The target is the bacterial antirestriction protein ArdA: MSQYNFNLALPTKNFDIQIDVAGCYGYFEHTHYGDECGGGLWFDKTENGDLQLTDYDGVFSLPREVCDALSLHGFVVDSIYYPD

The starting design is an antibody Fv: VH: QVQLPESGPRLVKPSETLSLTCSVSGESVSNPNSIWTWIRQHPGKGLEWIGNIYALGHPVYSPSLKTRLTISIDTSKNQFYLRLNSATAADTAVYYCARRYYRREEGERGFFIMDVWGQGTTVTVSS VL: DIVMTQSPLSLPVTPGEPASISCRSSQSLLDNDGNNYLDWYLQKPGQSPQLLIYLASNRFSGVPDRFSGSGSGTYFTLKISRVEAEDVGVYYCMQSLQRPYTFGQGTKVEIK

Here is the predicted structure of the unmutated complex.
């Protein structure tokens, strides 16, 4: 078992977010509605070594709370992924 | 070459659990770009998305089936599974496993395609 | 749920002639990224479905160039410029914009 597990849980009010940093992907879902409001997150590693969001699925619009949590924790989230 | 054979009992009695296995070859079920999917097709009808499971092990279900449905993954066997409780005649269908795959070219946004399908397995729910 | 409606449901064709299948969605499939989340599948007799077109207009690898997809928003078209005998089967459109992912009811193409 690896001692360096990069599976991160990002605390938010309404969403459970898990990121596999080594695998460059994650998953989110609403704490109350579960998978009915949730989906996958995919990332690339930038030249600086940061993870940049490249897509999501499962929802029409990525919730702002999810976008904010990712940005707060050092993930790069382009404005096109933010809801209006 | 990725292949997705489905297997399981072909006859299921009403009220019992319909259980199917998709055996994945040519790729790890843990591949983060792969979303392992169940689709069914009723006799003489079109296709119905049932649900899928992400590489982190999170299942997502069609709302119409959610209360009866479990999708799970076993990385040691390289398989994923469908369980549908309380089967009725309405669950008689051909069941397909499929791969919904994340693709991205450098410098572009990613997208998803359902590019690999199993051959399908017929399940009949009848006394 | 997004309802997908195909027309026609049955399409007898003469080999060598063009064919056209339409698909209408109950809401726009155009996302903020400029893509339409509409795919086309062919299910040949006795086979599982196979991907033909993704994101409304992109041919999947190995799909002949006689197949083309077009459209945006709520109305989409699959065209076969010259139908061949191997093109028989049931064609499905599918939206992947939001769950549950939904298919059209299918268009059966057969040689007349």
């Amino acid at each position: 078992m690896s001692q360096y597990n990069f599976n991160l849980a990002l605390p938010t009010k309404n969403f459970d977010i898990q990121i596999d940093v080594a695998g460059c992907y994650g998953y989110f879902e609403h704490t109350h509605y579960g998978d009915e409001c949730g989906g996958g997150l995919w990332f690339d590693k930038t030249e600086n070594g940061d993870l940049q969001l490249t897509d999501y699925d499962g929802v029409f619009s990525l919730p702002r709370e999810v976008c904010d949590a990712l940005s707060l924790h050092g993930f790069v989230v382009d404005s096109i992924y933010y809801p209006d | 070459q990725v292949q997705l054979p489905e297997s399981g009992p072909r006859l299921v009695k009403p009220s019992e659990t319909l259980s199917l296995t998709c055996s994945v070859s040519g790729e790890s079920v843990s591949n983060p770009n792969s979303i392992w999917t169940w689709i069914r097709q009723h006799p003489g009808k079109g296709l119905e998305w049932i649900g899928n499971i992400y590489a982190l092990g999170h299942p997502v279900y069609s709302p119409s089936l959610k209360t009866r449905l479990t999708i799970s993954i076993d990385t040691s066997k390289n398989q994923f599974y469908l369980r549908l409780n309380s089967a009725t005649a309405a669950d008689t269908a051909v069941y397909y496993c499929a791969r919904r795959y994340y693709r991205r070219e450098e410098g572009e946004r990613g997208f998803f395609i359902m590019d690999v399908w199993g051959q399908g397995t017929t399940v009949t729910v009848s006394s | 749920d997004i309802v997908m409606t195909q027309s026609p449901l049955s399409l007898p064709v003469t080999p060598g002639e063009p064919a056209s299948i339409s698909c209408r969605s109950s809401q726009s499939l155009l996302d903020n990224d400029g893509n339409n989340y509409l795919d086309w599948y062919l299910q040949k007799p006795g086979q599982s479905p196979q991907l033909l077109i993704y994101l409304a207009s992109n041919r999947f690898s190995g799909v002949p160039d006689r197949f083309s997809g077009s459209g945006s928003g709520t109305y989409f078209t699959l065209k076969i410029s010259r139908v061949e005998a191997e093109d028989v089967g049931v064609y499905y459109c599918m939206q992947s914009l939001q769950r549950p992912y939904t298919f059209g009811q299918g268009t059966k193409v057969e040689i007349k």

The site on ArdA combines aromatic residues on strands (Y25, Y27, W42), the glycines G38 to G40, and many acidic side chains (E29, D35, D44, D55, D57). Antibody residues are marked VH or VL and numbered sequentially along each chain; unmarked residues belong to ArdA. All structures and binding effects described here are computed predictions, not laboratory measurements. Each variant is compared with the reference, the best design up to that point.

We begin with VH Y102->H in CDR-H3, where the tyrosine lies against W42 and D55 and hydrogen-bonds to T54. The substitution is predicted to improve binding and enters the reference. Histidine keeps the same packing partners but moves the hydrogen bond to D55. The smaller ring may be better placed to engage that carboxylate.

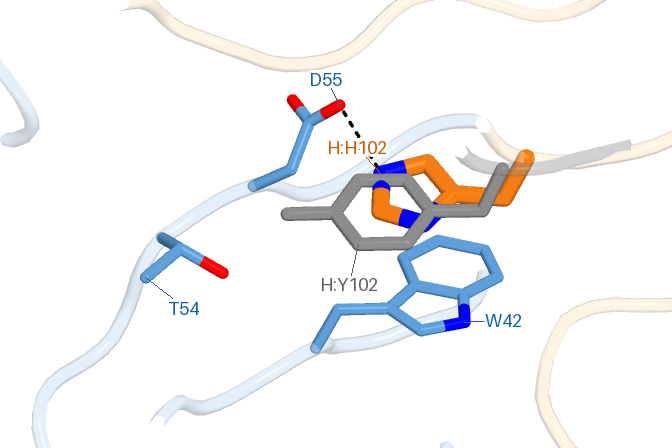
VH Y102->H beside W42, T54 and D55, with the old side chain gray, the new one orange and target residues blue. Throughout, dashed lines are the polar contacts of just the one model drawn; the description keeps to bonds found in a majority of the models.

VL N32->R changes a CDR-L1 asparagine that has no lasting contact with ArdA. Predicted binding is essentially unchanged, and the reference stays. The arginine hydrogen-bonds to the backbone of I80 and Y82, a gain perhaps offset by the cost of ordering a flexible side chain.

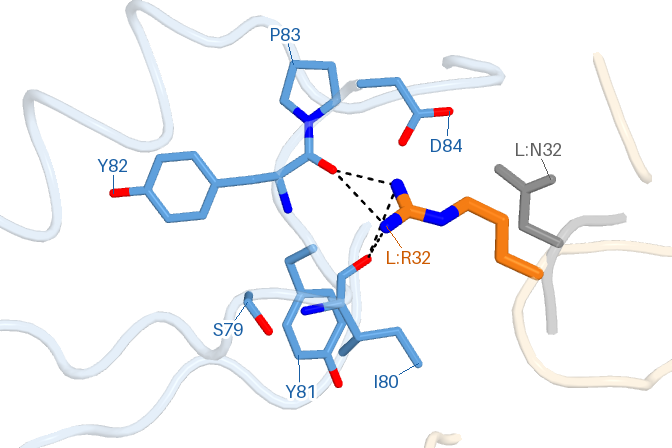
VL N32->R with the target segment S79 to D84.

VH V60->K + VL N32->R pairs the same light-chain substitution with one in CDR-H2, where valine rests against D35. Predicted affinity increases, and both are carried forward. The lysine forms a salt bridge with E29, lies along Y27, and hydrogen-bonds to Y27 and the G34 backbone, while the arginine now touches F60. Since the arginine alone is neutral, the lysine's match to this acidic patch probably drives the gain, though the two may cooperate.

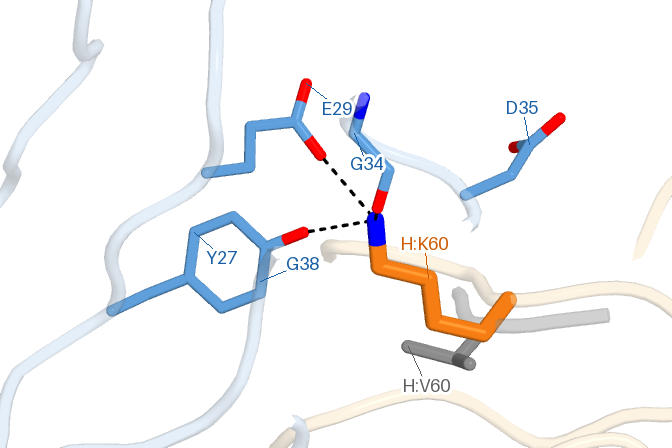
VH V60->K among Y27, E29, G34 and D35.

In CDR-H3, VH R100->N + VH H102->M replaces an arginine salt-bridged to D57 and the histidine that engages W42 and D55. Predicted binding is much weaker. Asparagine makes no persistent contact, and methionine preserves the packing without the hydrogen bond. Losing polar links to both aspartates is a likely cause, but the two effects cannot be separated.

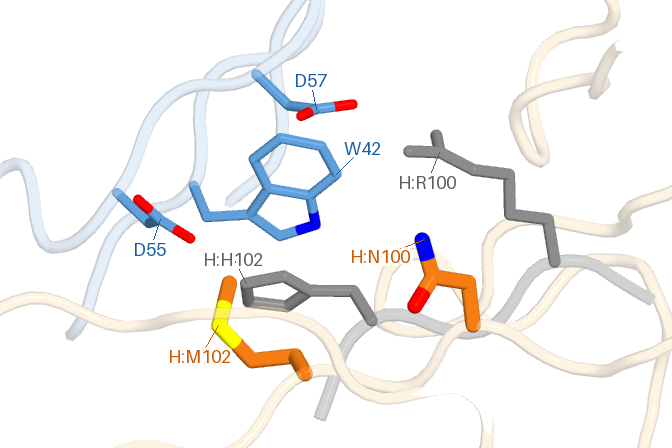
VH R100->N + VH H102->M near W42, D55 and D57.

VH P32->A + VH I35->Y takes us to CDR-H1. The proline touches Y25 and hydrogen-bonds through its backbone to W42, which the isoleucine also contacts. The pair is predicted to be harmful. Alanine retains the proline's contacts, whereas tyrosine leaves W42 to bond with D57 and the G40 backbone. The antibody shifts and VH Y54 loses G39 and D57, suggesting that the new ring displaces an established partner.

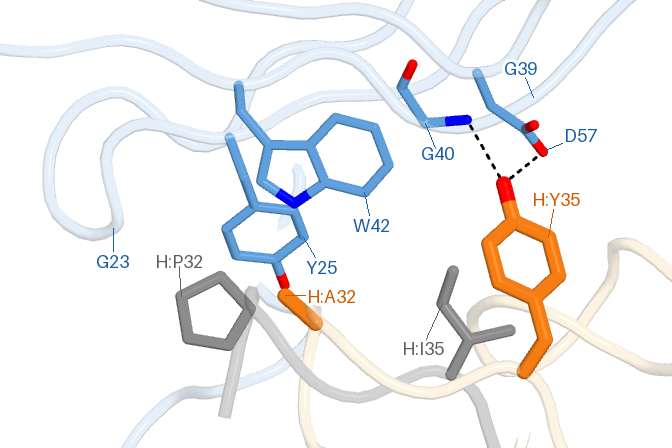
VH P32->A + VH I35->Y with Y25, G40, W42 and D57.

VH R100->K + VL R99->K exchanges two arginines, the first paired with D57 and the second, in CDR-L3, bonded to the backbone of D35 and G38. Predicted affinity decreases sharply. Both lysines form salt bridges with D57, and the light chain's bonds to those backbone groups disappear. Charge alone therefore seems insufficient; arginine's reach and broad array of hydrogen-bond donors may matter at either position or both.

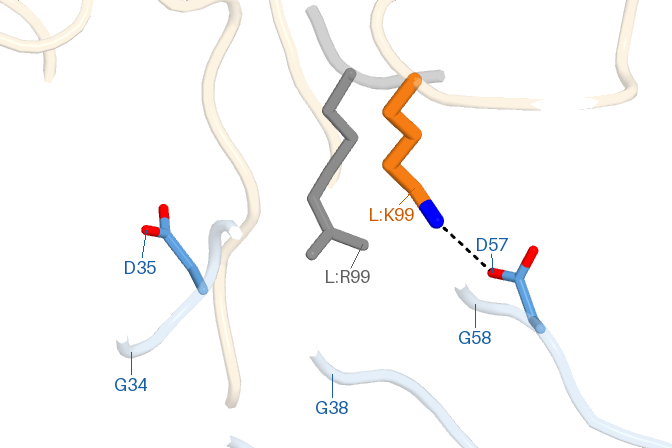
VL R99->K alongside D35, G38, D57 and G58.

Consider VH Y54->T + VH L56->V in CDR-H2. The tyrosine covers Y27, G39, G40 and D57 and hydrogen-bonds to D57, while the leucine touches Q18, Y25 and G26. This variant is predicted to impair binding severely. No reliable bound arrangement emerges, so new contacts cannot be assigned. The shorter, branched side chains plausibly leave this surface poorly covered.

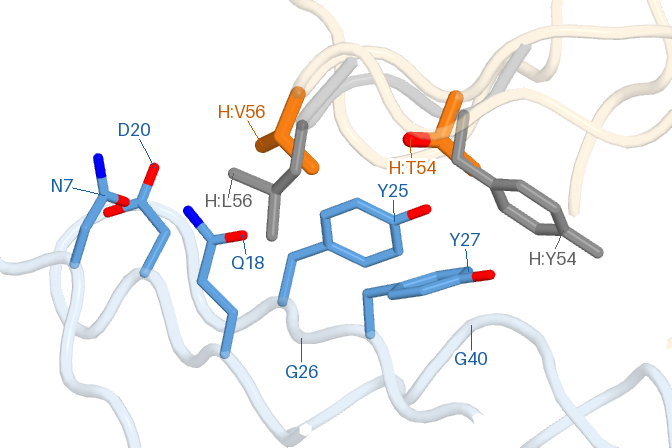
VH Y54->T + VH L56->V, overlaid on the reference pose, near Q18, Y25, Y27 and G40.

VH Y54->S + VH H102->Y replaces the same tyrosine and returns the histidine beside W42 and D55 to its starting identity. The combination is predicted to be very harmful, and the antibody again cannot be placed with confidence. Serine probably cannot substitute for a ring lying across the glycines, although undoing the earlier histidine gain may contribute.

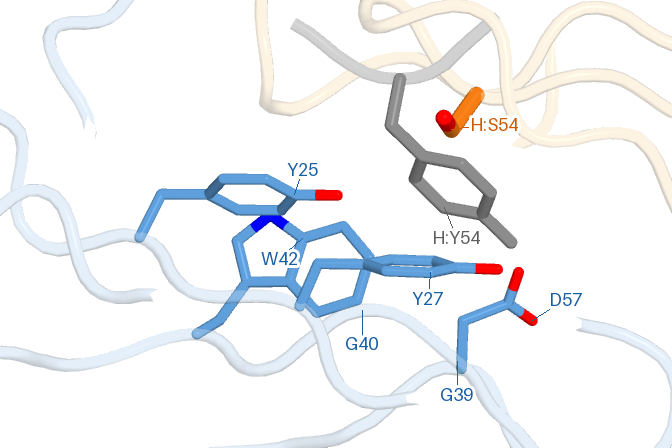
VH Y54->S facing Y27, G39, G40 and D57.

VH A55->L enlarges a CDR-H2 residue that sits against Y25. Here predicted binding is weaker. Leucine reaches Y4 and G26 as well as Y25, but neighbouring VH L56 loses Q18 and the light-chain contacts rearrange. The extra bulk may disturb how the loop sits.

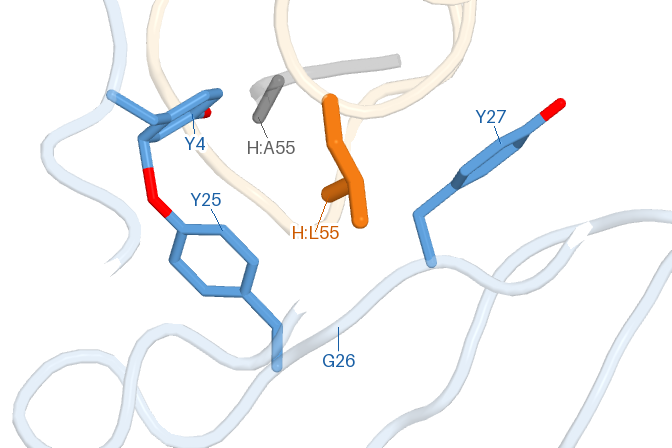
VH A55->L next to Y4, Y25 and G26.

VH R100->Q + VH G110->I alters the arginine paired with D57 and a CDR-H3 glycine whose backbone bonds to D55. Predicted affinity decreases greatly, with no dependable model of the complex. Glutamine lacks the positive charge, and isoleucine may resist a backbone shape that glycine allows; either could be responsible.

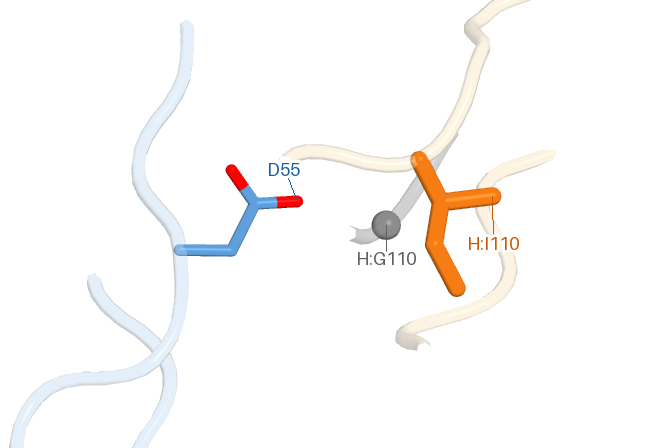
VH G110->I beside D55.

VH R103->V + VH F111->W also lies in CDR-H3. The arginine has no consistent target partner, and the phenylalanine only grazes D55. Predicted binding is stronger, and both substitutions join the reference. Valine likewise stays clear of ArdA and tryptophan only brushes D55, so the contacts do not explain the gain. An effect on loop shape is possible, but neither substitution can be credited alone.

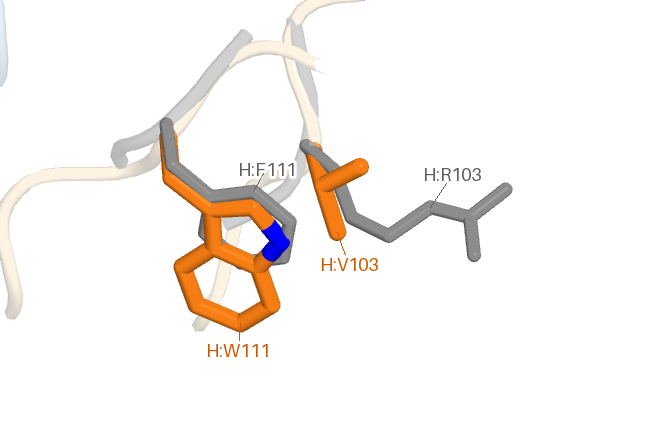
VH R103->V + VH F111->W, with no target residue near enough to show.

VH H102->W revisits the histidine that contacts W42 and hydrogen-bonds to D55. It is predicted to impair binding greatly. Tryptophan keeps these interactions and also touches T54, so the contacts offer no clear explanation. Because histidine also outperforms tyrosine here, larger rings may fit only with strain.

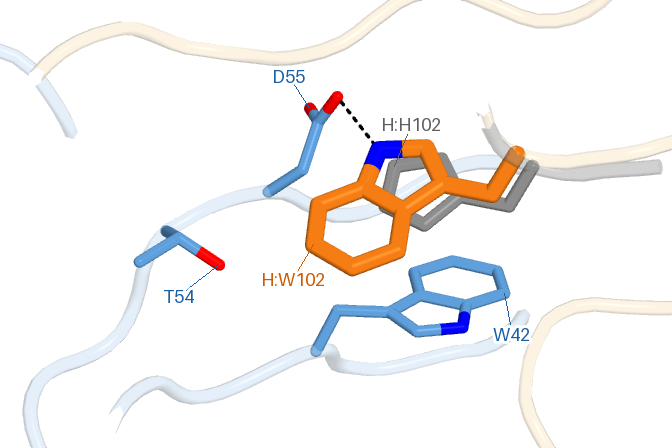
VH H102->W with W42, T54 and D55.

VH Y54->I changes only the tyrosine that, in the current reference, spans Y25, Y27, G39 and G40 and bonds to D57. Predicted binding is far weaker, and the bound position becomes uncertain. Together with the threonine and serine variants, this suggests a need for the flat ring, its hydroxyl, or both.

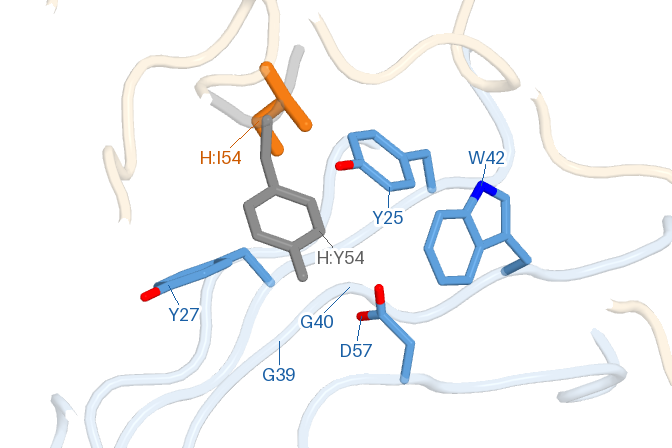
VH Y54->I, overlaid on the reference pose, with Y25, Y27, G39, G40 and D57.

VH I35->R puts a charge where CDR-H1 meets W42. The substitution is predicted to be strongly harmful. Arginine abandons W42 for a salt bridge with D57, and VH R100 loses its own bridge to that aspartate. As with tyrosine at this position, the newcomer appears to compete for a partner that is already engaged.

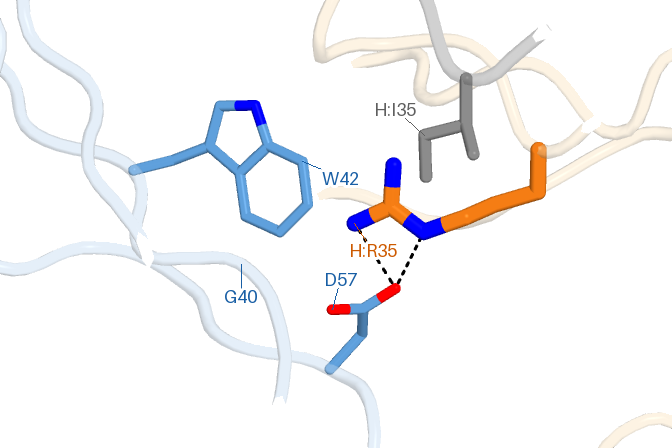
VH I35->R near G40, W42 and D57.

VH R109->K replaces a CDR-H3 arginine that lies against D55, Y56 and Y81, forming a salt bridge with D55 and a hydrogen bond to the Y56 backbone. Predicted affinity decreases. Lysine keeps the D55 interactions but loses Y56 and Y81, which suggests that arginine's flat guanidinium group contributes more than charge.

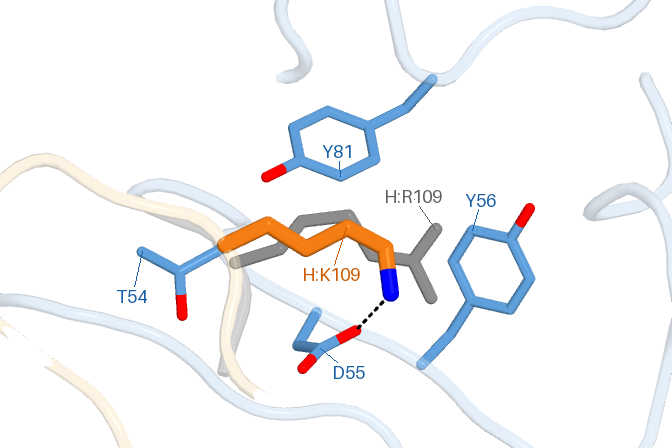
VH R109->K beside D55, Y56 and Y81.

The best design overall carries VH V60->K + VH Y102->H + VH R103->V + VH F111->W + VL N32->R, and its predicted binding is much stronger than that of the starting Fv.

Its sequence is: VH: QVQLPESGPRLVKPSETLSLTCSVSGESVSNPNSIWTWIRQHPGKGLEWIGNIYALGHPKYSPSLKTRLTISIDTSKNQFYLRLNSATAADTAVYYCARRYHVREEGERGWFIMDVWGQGTTVTVSS VL: DIVMTQSPLSLPVTPGEPASISCRSSQSLLDRDGNNYLDWYLQKPGQSPQLLIYLASNRFSGVPDRFSGSGSGTYFTLKISRVEAEDVGVYYCMQSLQRPYTFGQGTKVEIK

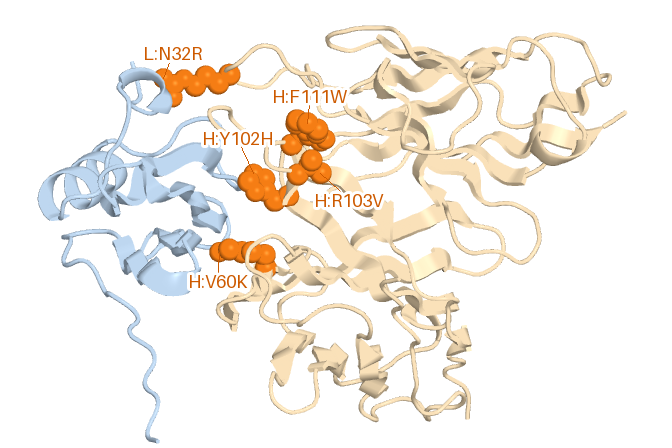
The final complex, with ArdA pale blue, the Fv pale orange and side chains that differ from the start as orange spheres.

Against ArdA, the predictions favor a binder that covers the aromatic and glycine-rich surface while giving the surrounding carboxylates well-placed partners. The packing centres on tyrosine at VH 54, supported by a small residue at VH 55, leucine at VH 56, and nonpolar VH I35 and VH F112 against W42. The favored polar pairings are VH K60 with E29, VH R100 with D57, and both VH R109 and the compact VH H102 with D55, while VL R99 and VL R32 bond to target backbone. VH V103 and VH W111 are favored as a pair, for reasons the contacts leave open.

The predictions argue against removing the VH 54 ring, adding bulk at VH 55 or VH 102, trading interface arginines for lysine or neutral residues, and sending a rival toward D57 from VH 35. Extra contacts or extra positive charge alone do not ensure stronger predicted binding.